Student: The target is a bacterial response regulator, possibly just one domain of it, and the binder is a nanobody.

Target sequence: MTEKVKILLVEDEAITAMMLESELQDMGYQVYNPIATGEAAVKAGKKYRFDVVLMDIRLAGKMNGIEAAKKILSYYQVPIIFMTGYSEHHIKVQAQALGAAAYLVKPIDSTEIKLIIDGLFGEK

Starting binder: QVQLQESGGGLVQAGGSLRLSCVASGRTDGIEYYVWFRQAPGKERKFVAAIDSRRILYAESVKGRFTISRDNAKNTVHLQMNSLKPEDTAVYYCHSYDPDTKEQYWGKGTQVTVSS

Co-folded model of the target and the binder:
Amino acid sequence: MTEKVKILLVEDEAITAMMLESELQDMGYQVYNPIATGEAAVKAGKKYRFDVVLMDIRLAGKMNGIEAAKKILSYYQVPIIFMTGYSEHHIKVQAQALGAAAYLVKPIDSTEIKLIIDGLFGEK
Amino acid sequence: QVQLQESGGGLVQAGGSLRLSCVASGRTDGIEYYVWFRQAPGKERKFVAAIDSRRILYAESVKGRFTISRDNAKNTVHLQMNSLKPEDTAVYYCHSYDPDTKEQYWGKGTQVTVSS
Repeated sequence: MTEKVKILLVEDEAITAMMLESELQDMGYQVYNPIATGEAAVKAGKKYRFDVVLMDIRLAGKMNGIEAAKKILSYYQVPIIFMTGYSEHHIKVQAQALGAAAYLVKPIDSTEIKLIIDGLFGEK
Repeated sequence: QVQLQESGGGLVQAGGSLRLSCVASGRTDGIEYYVWFRQAPGKERKFVAAIDSRRILYAESVKGRFTISRDNAKNTVHLQMNSLKPEDTAVYYCHSYDPDTKEQYWGKGTQVTVSS
């Protein structure tokens, strides 16, 4: 039996979510059903335990990814990898203040995500 | 309400090319995106390429070899597949989604077989 790294993927752009889910599954990760809103991400993060969260900063609904990450982290500590289409200094500072594992600018390279996750959980 | 029909599959030698087509019929004006998936025998269905109004995305395994394109006038999406490898052997499915009705649509698939 194998214990796969469990990923919460939060991305509101459907074809991006489908691509990332497929690529990450091919790399041997368990990807929870992709979520498009911050509100749903918080609910899943409270109900289930994930090993890492991939969080788009801009999301459908009223809650952005920074706000969603703050709420998830109030329940337990989990590495957050933020994804953004545009890098702003003020947003990067907020992500760093939360202790983000990484802050990635789209378009997302799934191999870069693997390198980060391997650094978090892998033993070389 | 929307029907998707794939065509263009077949048997080809490694290094060869095929061009797949997906024709959408019915009430197609609400379709948000088109995606090509593929499923090899005994494997899970895998993302290949996608197109919506803003972008085109490819699986890493097909970048540089496959090209997705859309002919809006004919409600057709194409997948040009070059430099084919035996690992590309699969049934290729066209998929789309209408966010207004929340309906997902799948074609019946077209077989692609790449011999070494």

Tutor: Every structure and every effect on binding here comes from computation rather than experiment.

Student: Numbering sequentially along each chain, the binder's Gln104 lies in CDR3 and has no steady target contact. Is Gln104Glu expected to increase affinity?

Tutor: No, little change is expected, so the starting design remains the baseline. Glutamate makes no steady contact either, and its charge is probably too far from the target to matter.

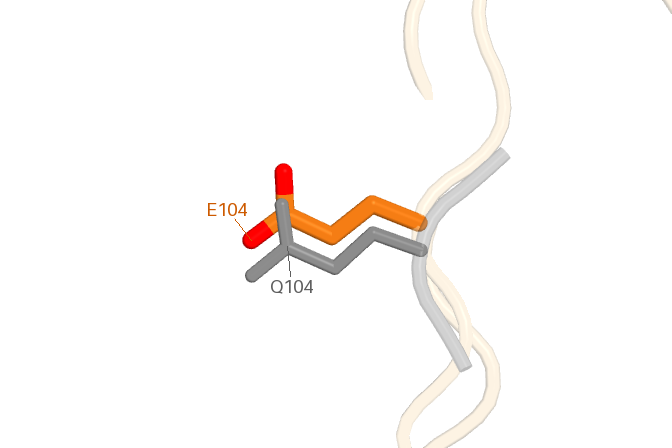
Gln104Glu, with the old side chain gray and the new one orange; target residues, blue in these close-ups, are too distant to appear. In every panel, a dashed line is a polar contact in that particular model; some don't hold up in repeat predictions, and the text doesn't count them.

Student: The binder's His95, also in CDR3, just grazes the target's Met18. What's the verdict on His95Tyr?

Tutor: Unfavorable, with much weaker predicted binding. The variant has no reliable docked arrangement, so its contacts are unknown. The larger ring may crowd this edge of the interface.

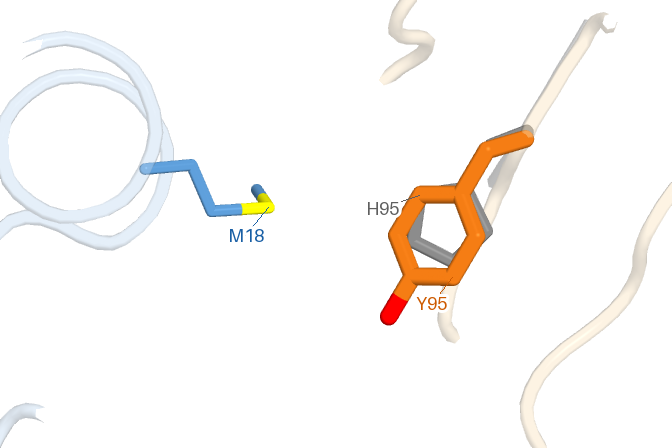
His95Tyr beside the target's Met18.

Student: Leu57, in the binder's CDR2, rests against the target's helical Ile15, Thr16 and Met19. Is Leu57Gly predicted to be better, worse or the same as the baseline?

Tutor: Far worse, with no dependable placement on the target. Glycine has no side chain, so it presumably leaves this largely nonpolar patch uncovered.

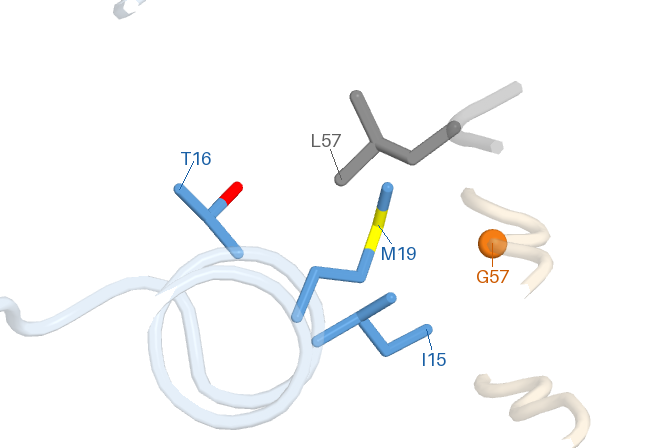
Leu57Gly with the target's Ile15, Thr16 and Met19.

Student: Does Leu57Tyr, over that same patch, strengthen binding in the model?

Tutor: No, predicted binding gets much weaker, and the complex is again uncertain. Taken with glycine, this suggests that the site suits a medium-sized aliphatic side chain and cannot readily fit a broad ring.

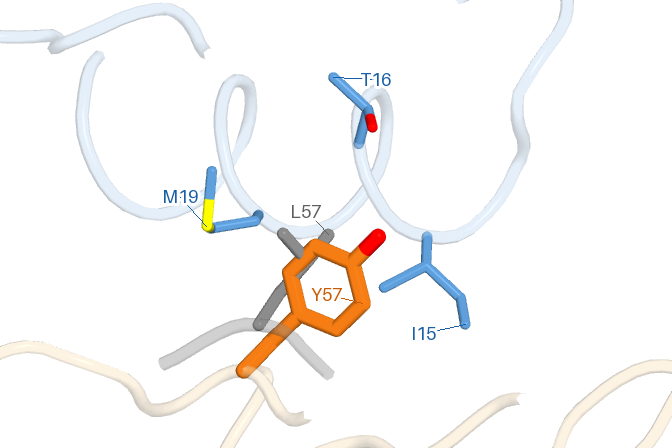
Leu57Tyr with the target's Ile15, Thr16 and Met19.

Student: The binder's Arg54, in CDR2, forms a salt bridge with Glu13 in a target loop. What does Arg54Lys do to predicted affinity?

Tutor: Leaves it about the same, and the baseline keeps arginine. Lysine holds no steady target contact, so this bridge seems to contribute little. Exposed ion pairs often gain little over contact with water.

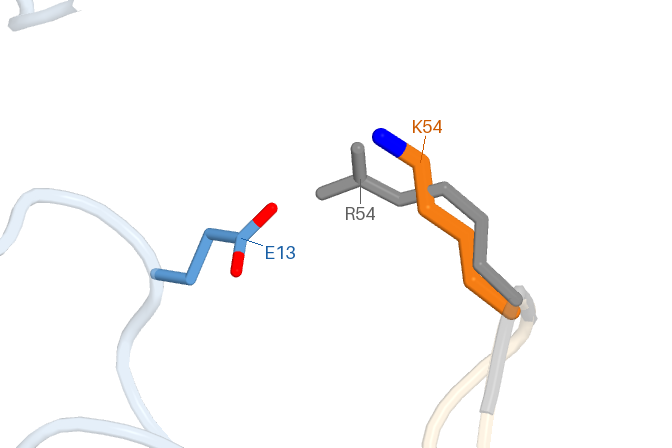
Arg54Lys near the target's Glu13.

Student: Tyr33, in the binder's CDR1, lies against the target's Ala14, Ile15 and Met18. Is Tyr33Leu expected to raise affinity?

Tutor: No, a large decrease is expected, and no trustworthy complex emerges. Leucine is hydrophobic, but it probably lacks the reach and flat face with which tyrosine covers this stretch of helix.

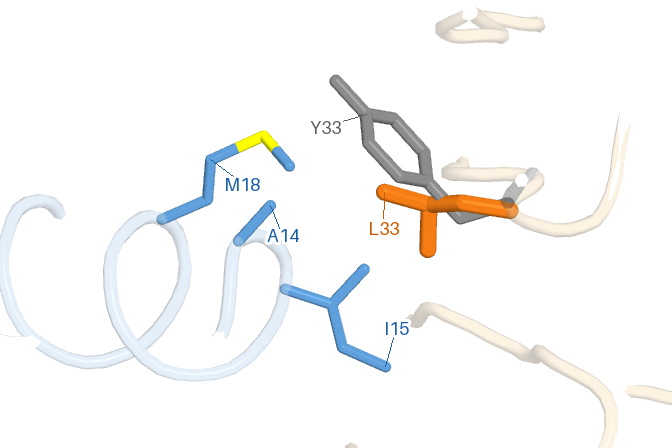
Tyr33Leu laid onto the baseline's pose, with the target's Ala14, Ile15 and Met18.

Student: The binder's Ile51, in CDR2, only brushes the target's Ile15. What's the verdict on Ile51Leu?

Tutor: Strongly unfavorable for predicted binding, with the binder's position left unresolved. So slight a contact doesn't explain that. Moving the side chain's branch point might disturb the support beneath CDR2.

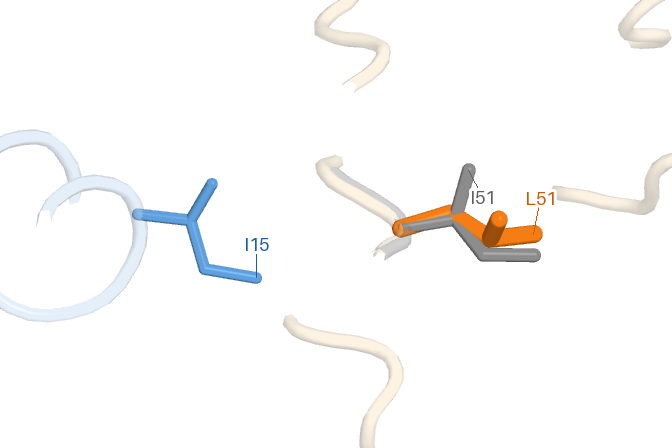
Ile51Leu laid onto the baseline's pose, with the target's Ile15.

Student: Arg55, in the binder's CDR2, makes a salt bridge to the target's Glu13 and leans on Ile15. How does Arg55Leu compare with the baseline?

Tutor: Predicted binding is far worse, and the variant cannot be placed reliably. Leucine could suit Ile15, but it offers no hydrogen bonds to the target's nearby Glu13 and Thr16. This position probably needs a polar tip.

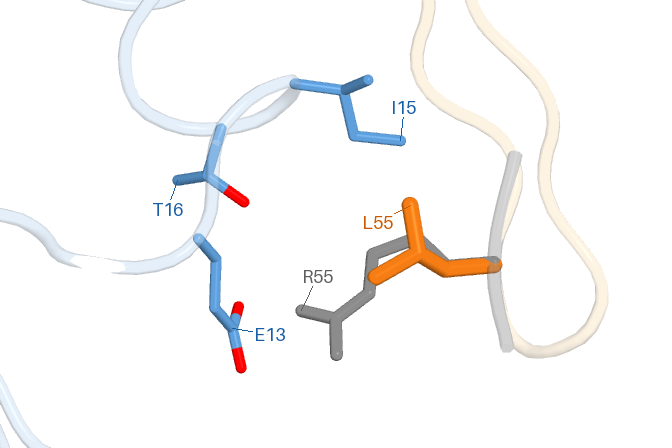
Arg55Leu laid onto the baseline's pose, with the target's Glu13, Ile15 and Thr16.

Student: Does Arg55Gln, replacing that same arginine, strengthen binding?

Tutor: Yes, it strengthens predicted binding, and this variant becomes the baseline. Gln55 gives up the salt bridge, stays against Ile15 and hydrogen-bonds to the target's Thr16. Its neutral amide likely fits the polar surroundings better, even though the binder's Glu60 now sits near the target's like-charged Glu23.

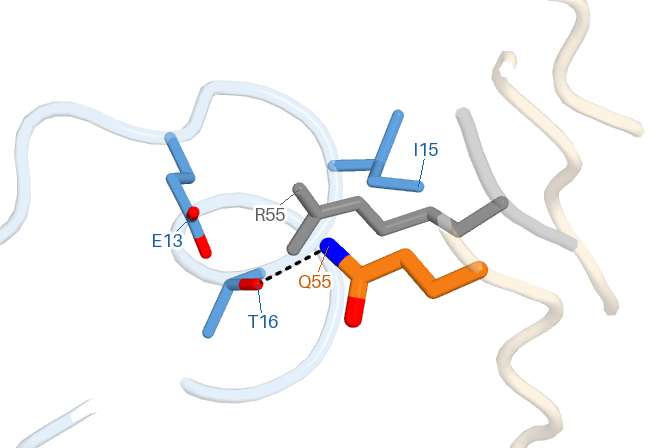
Arg55Gln with the target's Glu13, Ile15 and Thr16.

Student: The binder's Asp52, in CDR2, also touches the target's Ile15. What does Asp52Ile do to affinity?

Tutor: Reduces it sharply in the prediction, leaving no credible docking. A hydrophobic partner for Ile15 sounds sensible, but aspartate can shape a turn through hydrogen bonds, and the bulkier isoleucine may distort this one.

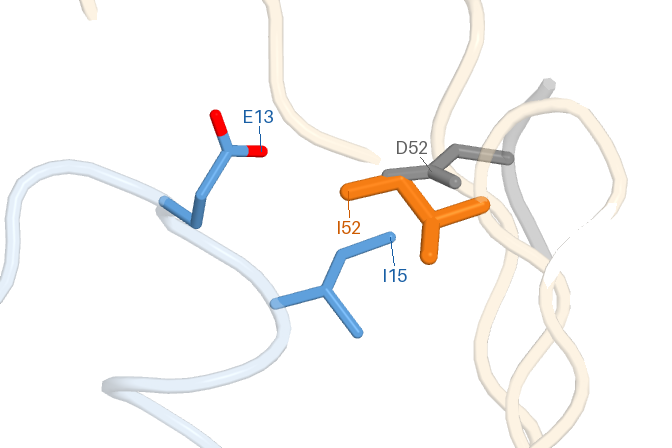
Asp52Ile with the target's Glu13 and Ile15.

Student: The baseline's Gln55 contacts the target's Ile15 and hydrogen-bonds to Thr16. Is Gln55Asp expected to increase affinity?

Tutor: No, a steep drop is expected, and the binding geometry is unclear. Aspartate is shorter and brings negative charge near the target's Glu13. Of the residues tried here, the better tolerated arginine and glutamine can both donate side-chain hydrogen bonds, which may be what the site needs.

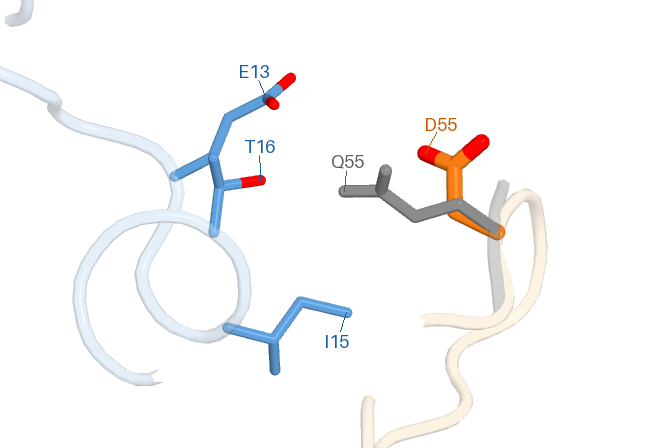
Gln55Asp laid onto the baseline's pose, with the target's Glu13, Ile15 and Thr16.

Student: Ala50, in the binder's CDR2, sits against the target's Ile15. What's the verdict on Ala50Leu?

Tutor: Unfavorable. Computed binding is much weaker, with no settled fit. Alanine already reaches Ile15, so a larger side chain probably takes up space that the target needs.

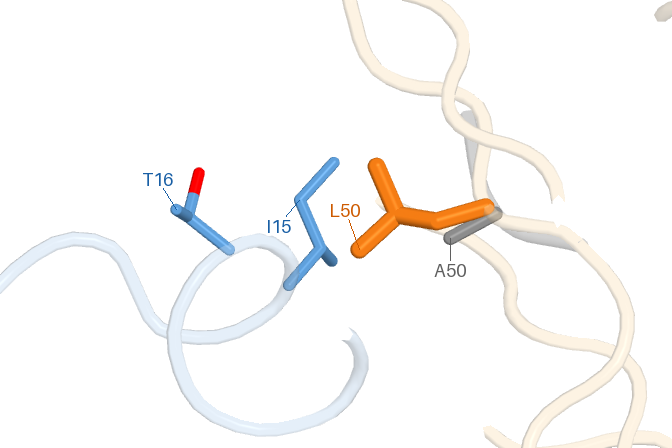
Ala50Leu laid onto the baseline's pose, with the target's Ile15 and Thr16.

Student: Back to the binder's Tyr33, which covers the target's Ala14, Ile15 and Met18. Is Tyr33Arg better, worse or the same?

Tutor: Far worse by prediction, and no convincing complex forms. Arginine has length but brings charge to a nonpolar patch. Since leucine also fares poorly, the aromatic ring seems to matter.

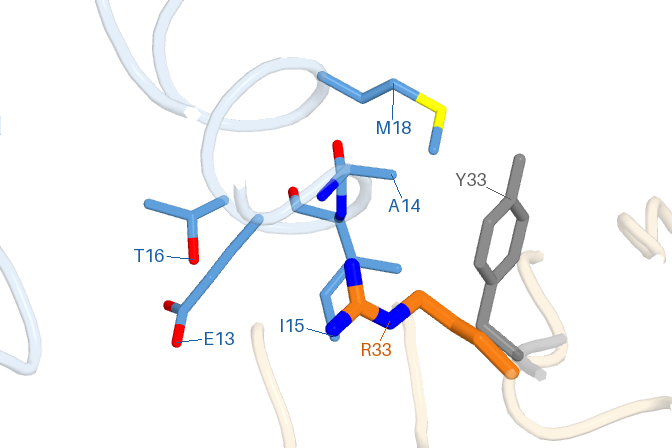
Tyr33Arg laid onto the baseline's pose, with target residues including Ala14, Ile15 and Met18.

Student: Val35, in the binder's CDR1, touches the target's Met18. Does Val35Ile strengthen binding?

Tutor: No, modelled binding gets weaker, though less drastically. Ile35 keeps Met18 and also reaches Ile15, but the binder's Phe47 loses its contact with Met18, and its Glu60 is no longer close to the target's Glu23. The extra carbon may shift the helix enough to cost more packing than it adds.

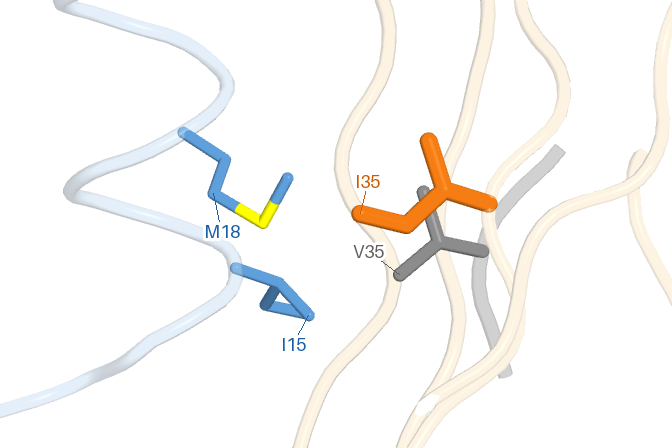
Val35Ile with the target's Ile15 and Met18.

Student: The binder's Glu32, in CDR1, has no steady target contact. What does Glu32Tyr do to affinity?

Tutor: Predicted affinity falls a long way, and the docking becomes unreliable. The contacts offer no explanation, though an altered CDR1 shape could misplace the neighboring Tyr33.

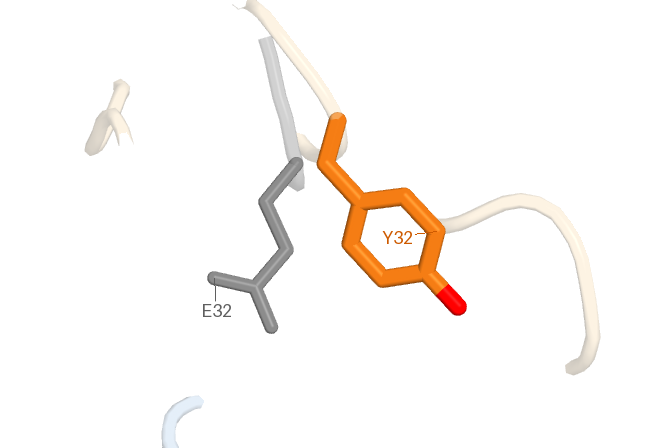
Glu32Tyr laid onto the baseline's pose, with no target residue near enough to draw.

Student: Ala59, in the binder's CDR2, makes only glancing contact with the target's Glu23. Is Ala59Gly expected to increase affinity?

Tutor: Yes, an increase is expected, and this variant becomes the baseline. Gly59 still only grazes Glu23, so that contact doesn't account for the gain. Losing the methyl group may let the nearby backbone settle more comfortably against the target.

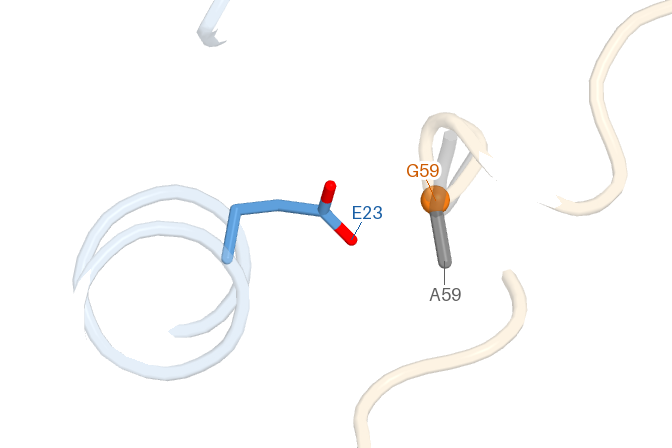
Ala59Gly beside the target's Glu23.

Student: Which design comes out best overall?

Tutor: The one carrying Arg55Gln and Ala59Gly. It is predicted to bind far better than the start, although its modelled interface is only moderately certain.

Final binder: QVQLQESGGGLVQAGGSLRLSCVASGRTDGIEYYVWFRQAPGKERKFVAAIDSRQILYGESVKGRFTISRDNAKNTVHLQMNSLKPEDTAVYYCHSYDPDTKEQYWGKGTQVTVSS

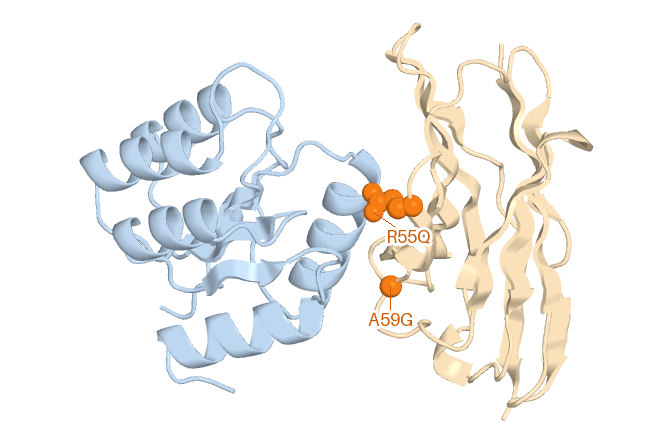
The final complex, with the target pale blue, the binder pale orange and the replacements Arg55Gln and Ala59Gly as orange spheres.

Student: What does this target want from a binder?

Tutor: The predictions favor a close, mostly nonpolar fit around the target's helical Ala14, Ile15, Met18 and Met19. On the binder, that means aromatic Tyr33, medium-sized Leu57, and compact Val35 and Ala50, with the framework's Phe37 and Phe47 helping to cover Met18.

At the rim, they favor a neutral amide at binder position 55, where glutamine hydrogen-bonds to the target's Glu13 and Thr16 in the final model, and glycine at 59. The binder's Lys46 forms a salt bridge with the target's Asp26, and backbone hydrogen bonds link its Phe47 and Glu60 to the target's Ser22 and Glu23, respectively, though no variant tests these. The binder's Arg54 ends up near the target's like-charged Arg58, and its original salt bridge looks dispensable.

The predictions argue against extra bulk at binder positions 35, 50, 57 and 95, against stripping the side chain from 57 or the ring from 33, and against leucine or aspartate at 55. They also favor keeping Glu32, Ile51 and Asp52, which may shape the binding loops despite having little or no contact with the target.